# Editing a minibinder against an Allomuricauda SGNH/GDSL hydrolase

The target, an SGNH/GDSL hydrolase family protein from Allomuricauda: MVHKLSEGYVDMYYPKFTQSAKSLIIGLSRADEGIDPYTLENGLPEEYNGPVVNFASNQNYFGSVYLDAIKEKLVDTGNSEKRFFIVTVSPGSFTAPKGFGTKGIEAMDRKTAIGRANDFTSMPNYSYIMNCYGNGLYNAFIDSYSGGNLTTHTNGWNEVSLESPTFNITQEVIKDWKRKNLAYFERRLPKEEVKPYRLEWFGKTLEHLKSKGDVFLVRMPADKEVIEFENKNLPTFKTLMDSITHAYQIPYLDYSIGNKSFGTYDGSHLYSESAKEFSTILARDMLRHLKNQP

The starting minibinder, 88 residues long: MLETLIFMIRSLLQFLEDMLFFAEPFGADEKNIKALKKIVKKTRDLLKEAEGGKEEEAEKFFDEFMGIFKEMNKNLDHKELMYIYERH

Structure prediction before any mutation:
Amino acid sequence: MVHKLSEGYVDMYYPKFTQSAKSLIIGLSRADEGIDPYTLENGLPEEYNGPVVNFASNQNYFGSVYLDAIKEKLVDTGNSEKRFFIVTVSPGSFTAPKGFGTKGIEAMDRKTAIGRANDFTSMPNYSYIMNCYGNGLYNAFIDSYSGGNLTTHTNGWNEVSLESPTFNITQEVIKDWKRKNLAYFERRLPKEEVKPYRLEWFGKTLEHLKSKGDVFLVRMPADKEVIEFENKNLPTFKTLMDSITHAYQIPYLDYSIGNKSFGTYDGSHLYSESAKEFSTILARDMLRHLKNQP
Amino acid sequence: MLETLIFMIRSLLQFLEDMLFFAEPFGADEKNIKALKKIVKKTRDLLKEAEGGKEEEAEKFFDEFMGIFKEMNKNLDHKELMYIYERH
Repeated sequence: MVHKLSEGYVDMYYPKFTQSAKSLIIGLSRADEGIDPYTLENGLPEEYNGPVVNFASNQNYFGSVYLDAIKEKLVDTGNSEKRFFIVTVSPGSFTAPKGFGTKGIEAMDRKTAIGRANDFTSMPNYSYIMNCYGNGLYNAFIDSYSGGNLTTHTNGWNEVSLESPTFNITQEVIKDWKRKNLAYFERRLPKEEVKPYRLEWFGKTLEHLKSKGDVFLVRMPADKEVIEFENKNLPTFKTLMDSITHAYQIPYLDYSIGNKSFGTYDGSHLYSESAKEFSTILARDMLRHLKNQP
Repeated sequence: MLETLIFMIRSLLQFLEDMLFFAEPFGADEKNIKALKKIVKKTRDLLKEAEGGKEEEAEKFFDEFMGIFKEMNKNLDHKELMYIYERH
């Protein structure tokens, strides 16, 4: 652990907190693993070049805590700077446990890295280390199924490779993990519901980012069975996203539909090659919208 | 040495308590919750002992701390708990 700290490593989320960002990727774990900022930059005009940070994490729900962190992340630039914000969504982006009111949700969000860290841009980030060290400590000493399959990039992308020196995520492993993932969703779903608090702060987040640059609302791809499960759980999700994107005049890029398939390692999360392919396609589709702006 | 160890124990305890806070509302398996509660209690008790302890006792407290990780590896389903804490 001490040797890793001397080389700048703390945990898989630490690089997200060690630099200011011109452009951001926002959302949960599917975005954290599925969108490579380097691939995006290569597909966009030079005027949109970095720093582009993947600031997505499974802990980063829409709320006052995440919006405050986003504000602290962003560089001070002139209003003429070309910047983009990828805001990823799924039905699960807007939920919390049924027993939680607003204060419970805020307390939950403050127990995450974005809630415990007071510094989002420094290298070294001593606030992160002092307040979030337990995550790295826990993971350093437990047996992990895929420690060697994870590459944590300085731009915040967490790349999961199917092959590593210690473990291969075979098709049989993917099938088993997908089954377990779906079983977990079935167990979790009755305990959660959409919360007005999440929707309110989603709107405030979109409004803030729209004032700063080009915003893209993105639904990440996932396996058919996972998408079908999500759509069954919140059948009004598409209508809600269409309504919000119309109100804010933001393009909605929905990768849960269509003929293009992207490989996952568990039904939900893109592995390395699929994430790079998806990021290439996302950049292309973003560029089409940027060229059509008045 | 003892101050650094106390920081490490406190940091682990905070993470385990946060993980437990998420486990029940997000539907963790009851066996996993029960095991996590026992480990949280052991970690909390160790922290209390270390905070009241002397530098000469640091090696004893470190051995107890490493024993907590052995118990975690033996008794917790880490994949489920990390999924819930991270909400995949």

At the start, the binder's first helix ran from target Met130 and Tyr133, past Arg116, to Phe100 and Met108. Its third helix lay against target Leu137 and Phe141, while its fourth helix and tail reached target Tyr145, Tyr184 and Asn58. All three helices met around target Tyr138.

Every binding verdict below, like every structure, came from prediction rather than measurement. Each trial edited the baseline, meaning the best design so far.

## Trial 1: Leu12Phe, Asn73Tyr, Glu80Met

The binder with leucine 12 to phenylalanine, asparagine 73 to tyrosine and glutamate 80 to methionine was predicted to bind far more weakly than the baseline. Phe12 added contact with target Leu137, but position 73 lost its hydrogen bonds to the target backbone at Phe141 and Asp143, and position 80 its salt bridge with target Arg187. The added packing may have been poor compensation.

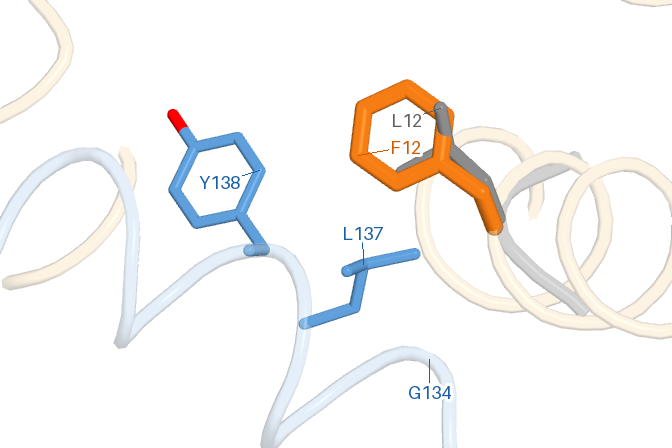
Leucine 12 (gray) to phenylalanine (orange), beside target Leu137 and Tyr138 (blue). Here and below, any dashes link polar atoms that lie close in one sampled model; the discussion ignores those that don't recur across predictions.

## Trial 2: Phe21Leu, Asn73Gln, His78Glu

With phenylalanine 21 to leucine, asparagine 73 to glutamine and histidine 78 to glutamate, predicted binding deteriorated. Leu21 left target Phe100 and Met108, Gln73 lost the bond to target Asp143, and Glu78 traded target Tyr138 for Ser144. Binder Leu12 and Leu16 also came off Tyr138, so several losses could have contributed.

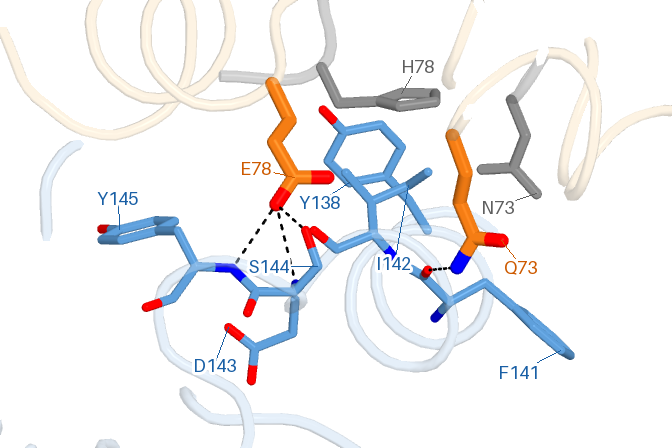
Histidine 78 to glutamate and asparagine 73 to glutamine, near target Tyr138, Phe141 and Ser144.

## Trial 3: Leu12Tyr

Leucine 12 to tyrosine was computed to destabilize binding. The ring reached target Leu137 as well as Tyr138, but binder Phe69 lost Leu137 and binder Asn73 stopped packing against target Ile142. A bulky ring here may have disturbed the third helix.

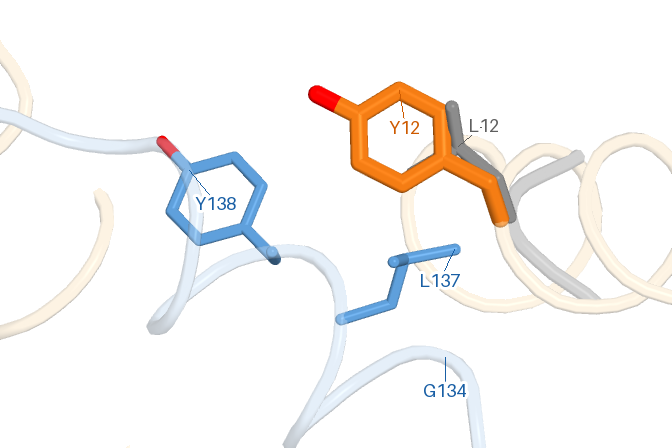
Leucine 12 to tyrosine, beside target Leu137 and Tyr138.

## Trial 4: Gln14Thr

Changing glutamine 14 to threonine decreased the predicted affinity. Glutamine had hydrogen-bonded to target Arg116 and the backbone of Asn131. Threonine, probably too short for either bond, only grazed Arg116. The binder's tail also lost its backbone bonds to target Asn58.

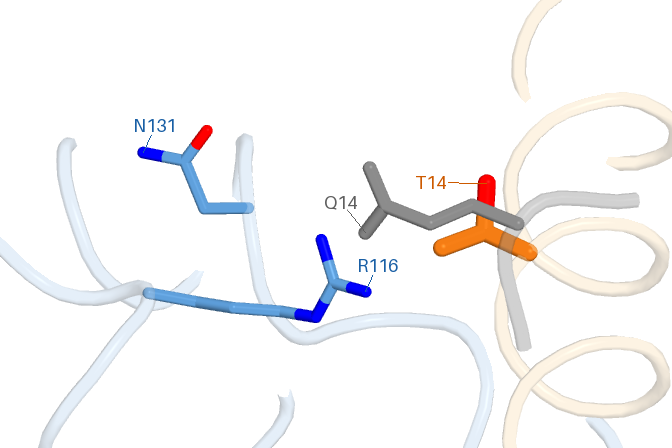
Glutamine 14 to threonine, with target Arg116 and Asn131.

## Trial 5: Leu12Met, Phe22Leu, Met82Trp

For leucine 12 to methionine, phenylalanine 22 to leucine and methionine 82 to tryptophan, predicted binding held about steady. Flexible Met12 reached target Leu137, while Leu22 lost target Lys111 and Trp82 left target Tyr138. Gains and losses may have cancelled, and the starting design remained the baseline.

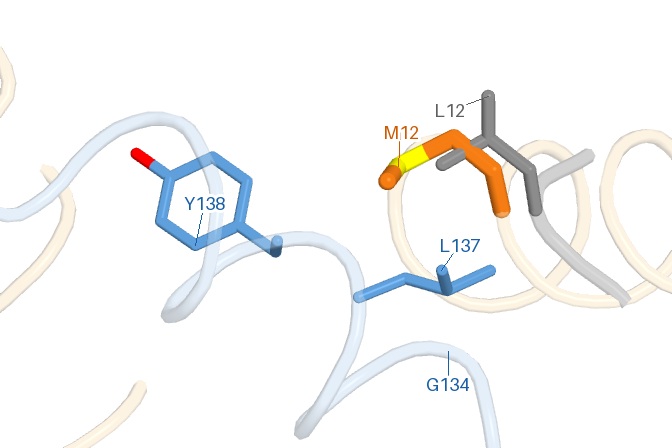
Leucine 12 to methionine, beside target Leu137 and Tyr138.

## Trial 6: Phe21Leu

The binder with phenylalanine 21 to leucine alone was predicted to bind more weakly than the baseline. The ring had rested against target Phe100, Met108 and Lys111, whereas leucine only brushed Lys111. Binder Phe22 and Pro25 lost packing too, suggesting that this patch needed a broad side chain.

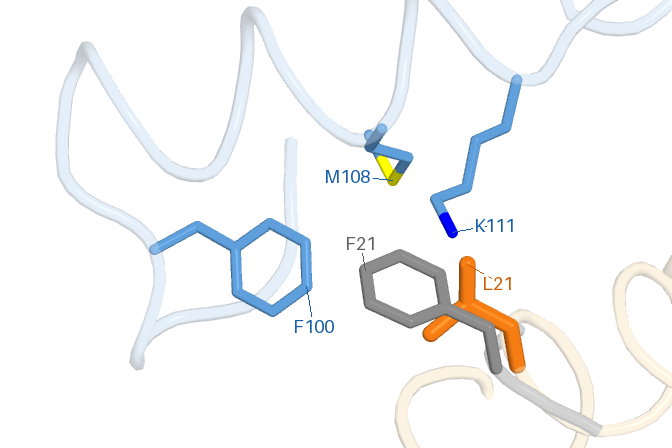
Phenylalanine 21 to leucine, with target Phe100, Met108 and Lys111.

## Trial 7: Lys79Glu, Arg87Lys

With lysine 79 to glutamate and arginine 87 to lysine, predicted binding improved, and both edits entered the baseline. Arg87 had bonded to target Asn58 through its backbone. Lys87 instead formed a salt bridge with target Glu33, hydrogen-bonded to Tyr265 and lay against His269. Glu79 gained a hydrogen bond to target Tyr145, so either edit could have helped.

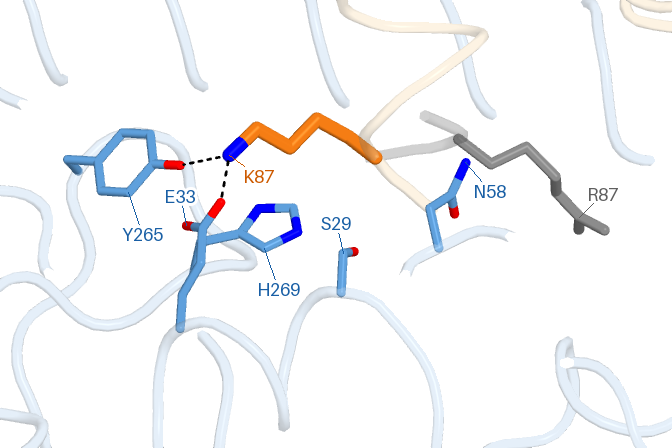
Arginine 87 to lysine, with the old binder laid onto the new pose, near target Glu33, Tyr265 and His269.

## Trial 8: Asp18Phe, Met72Asn

Aspartate 18 to phenylalanine with methionine 72 to asparagine was computed to destabilize binding severely. Phe18 touched target Gln59, Lys111 and Thr112 but could not keep the salt bridge with Arg116. The shorter, polar Asn72 scarcely reached target Tyr138. Both positions plausibly lost the chemistry that suited their partners.

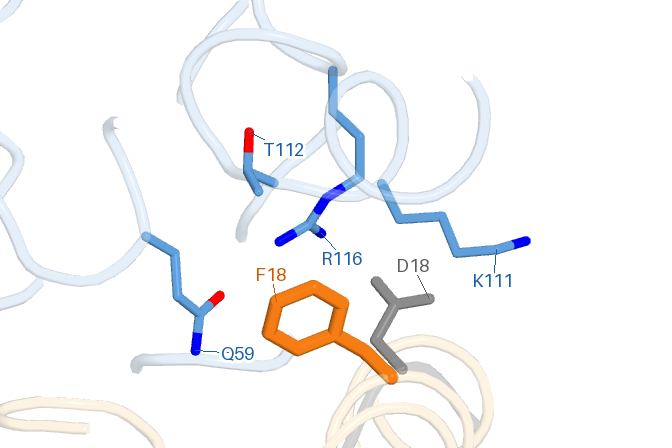
Aspartate 18 to phenylalanine, among target Gln59, Lys111, Thr112 and Arg116.

## Trial 9: Pro25Val

Changing proline 25 to valine increased the predicted affinity, and the edit was kept. Both residues touched target Pro97, so local contacts did not explain the gain. Removing proline may have relaxed the helix. Elsewhere, binder His88 gained packing against target Leu28 and Gly92, while binder Phe26 left target Pro97 and Met108.

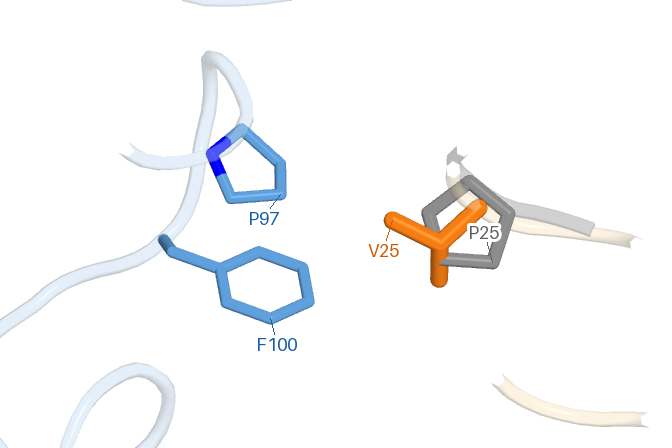
Proline 25 to valine, near target Pro97 and Phe100.

## Trial 10: Phe26Asn, Glu79Lys

For phenylalanine 26 to asparagine and glutamate 79 to lysine, predicted binding worsened. Position 26 kept target Arg188 but exchanged Glu192 for Tyr184, and position 79 moved from target Tyr145 to Trp177. The lost ring, the reversed charge or both could have been responsible.

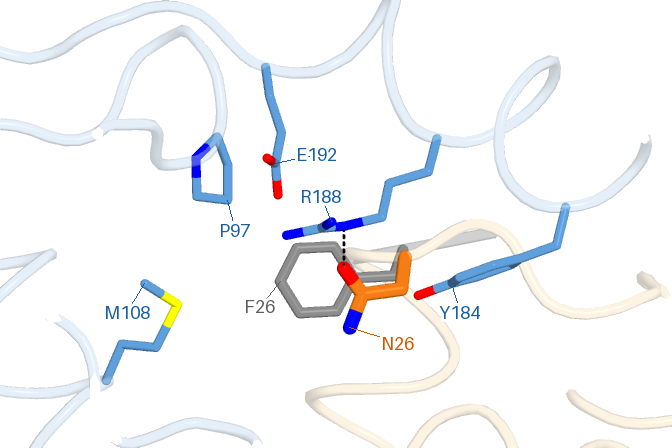
Phenylalanine 26 to asparagine, near target Tyr184, Arg188 and Glu192.

## Trial 11: Asp18Glu, His88Arg

The binder with aspartate 18 to glutamate and histidine 88 to arginine was predicted to be weaker than the baseline. Glu18 kept the salt bridge with target Arg116 but lost Lys111. Arg88 gained hydrogen bonds and a salt bridge with target Glu192, yet sat close to the positive target Arg188. Repulsion may have offset those gains, though neither edit was tried alone.

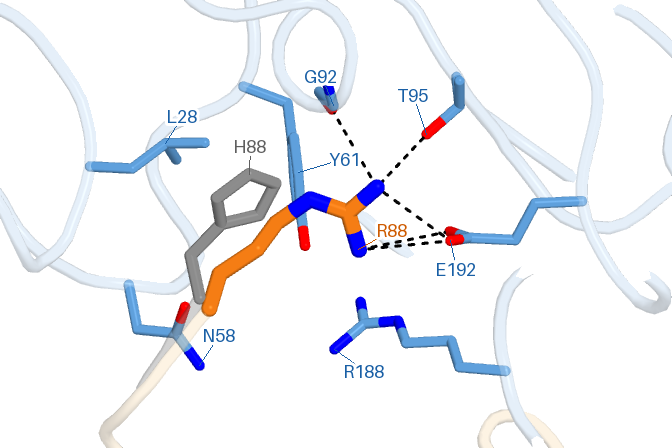
Histidine 88 to arginine, among target Tyr61, Gly92, Arg188 and Glu192.

## Trial 12: Leu16Ala, Lys87Thr

With leucine 16 to alanine and lysine 87 to threonine, modelled binding deteriorated. Binder positions 16 and 12 both lost target Tyr138, and Thr87 gave up target Glu33, Tyr265 and His269. New salt bridges elsewhere, to target Lys111 and Lys180, apparently did not make up for the shortened side chains.

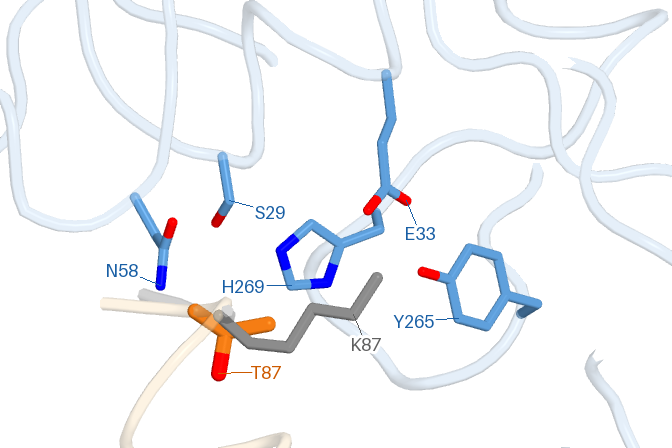
Lysine 87 to threonine, near target Glu33, Tyr265 and His269.

## Trial 13: Phe22Trp, Ile84Val, Glu86Gln

Phenylalanine 22 to tryptophan, isoleucine 84 to valine and glutamate 86 to glutamine were together computed to stabilize binding, and all were carried forward. Trp22 kept target Gln59 and Met108, exchanged Lys111 for Tyr61, and hydrogen-bonded to Gln59, as a phenyl ring could not. Val84 still touched target Tyr184, and Gln86 target Met12. Tryptophan was a plausible source of the gain, but no trial isolated it.

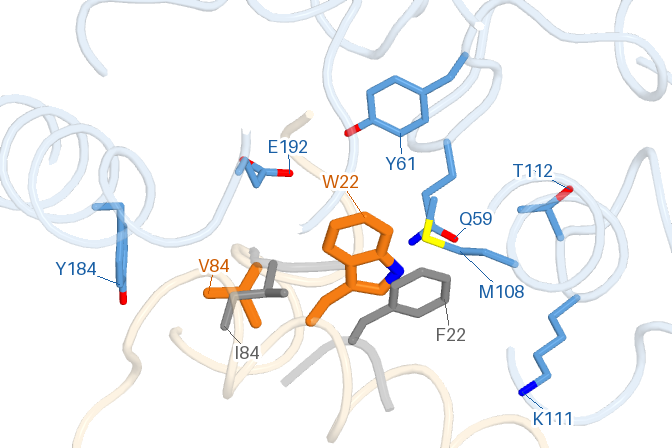
Phenylalanine 22 to tryptophan and isoleucine 84 to valine, with target Gln59, Tyr61, Met108 and Tyr184.

## Trial 14: Phe15Tyr, Ala28Tyr, Glu79Gln

Changing phenylalanine 15 to tyrosine, alanine 28 to tyrosine and glutamate 79 to glutamine decreased the expected affinity. Tyr15 kept its packing and added a hydrogen bond to target Asn135, while Tyr28 found no lasting partner. Gln79 lost the bonds to target Ser144 and Ser146 and the contact with Tyr145, perhaps the costliest change.

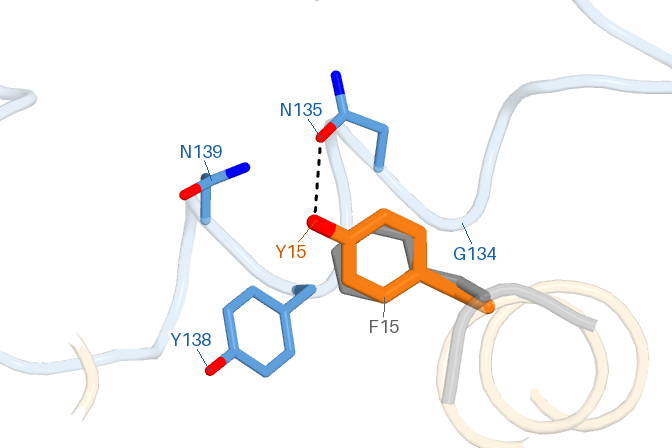
Phenylalanine 15 to tyrosine, beside target Gly134, Asn135 and Tyr138.

## Trial 15: Met8Gln, Phe21Ala, Glu24Lys

For methionine 8 to glutamine, phenylalanine 21 to alanine and glutamate 24 to lysine, predicted binding worsened greatly. Gln8 only skimmed target Leu137, and Ala21 lost target Phe100 and Met108. Lys24 retained its backbone bond to target Lys191, so lost hydrophobic packing seemed the likelier cause.

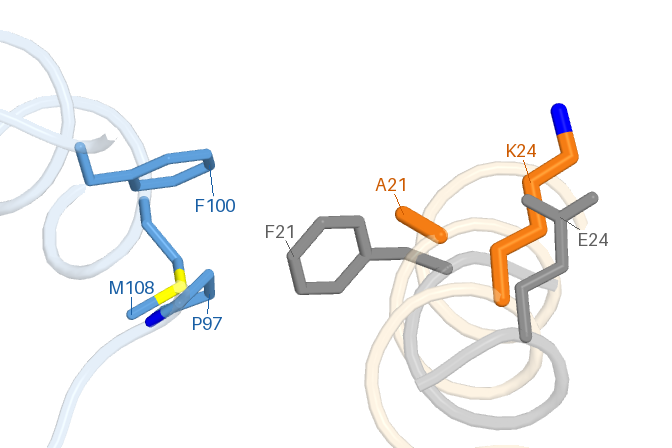
Phenylalanine 21 to alanine and glutamate 24 to lysine, near target Pro97, Phe100 and Met108.

## The final design

The best design came from trial 13 and was predicted to bind far better than the start, with a confidently modelled interface. Its new residues were Trp22, Val25, Glu79, Val84, Gln86 and Lys87.

Final sequence: MLETLIFMIRSLLQFLEDMLFWAEVFGADEKNIKALKKIVKKTRDLLKEAEGGKEEEAEKFFDEFMGIFKEMNKNLDHEELMYVYQKH

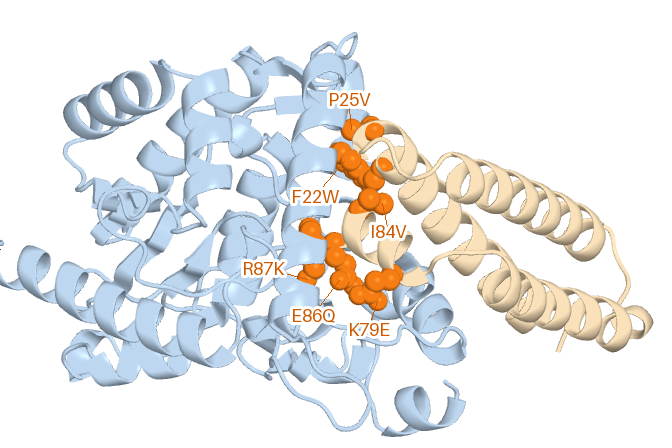
The final complex, with the target pale blue, the binder pale orange and the changed side chains as orange spheres.

## What this target wanted from a binder

The predictions favored a largely hydrophobic collar around target Tyr138, formed by binder Leu12, Phe15, Leu16, Met19, Met72 and Met82, with a hydrogen bond from binder His78. Beside it, binder Met8, Met66 and Phe69 covered target Leu137 and Phe141. The target's Phe100 and Met108 patch suited an aromatic ring at binder position 21. The best design placed tryptophan next to that ring, and valine fared better than proline at 25.

The favored polar residues matched their partners in reach and charge: binder Gln14 and Asp18 at target Arg116, binder Glu79 at the target's Ser144 to Ser146 loop, and binder Lys87 at target Glu33.

Single edits argued against tyrosine at binder position 12, threonine at 14 and leucine at 21. Less certainly, combined edits argued against making hydrophobic contact residues small or polar, replacing binder Asp18, Asn73, Glu79 or Lys87, and placing a positive charge beside target Arg188.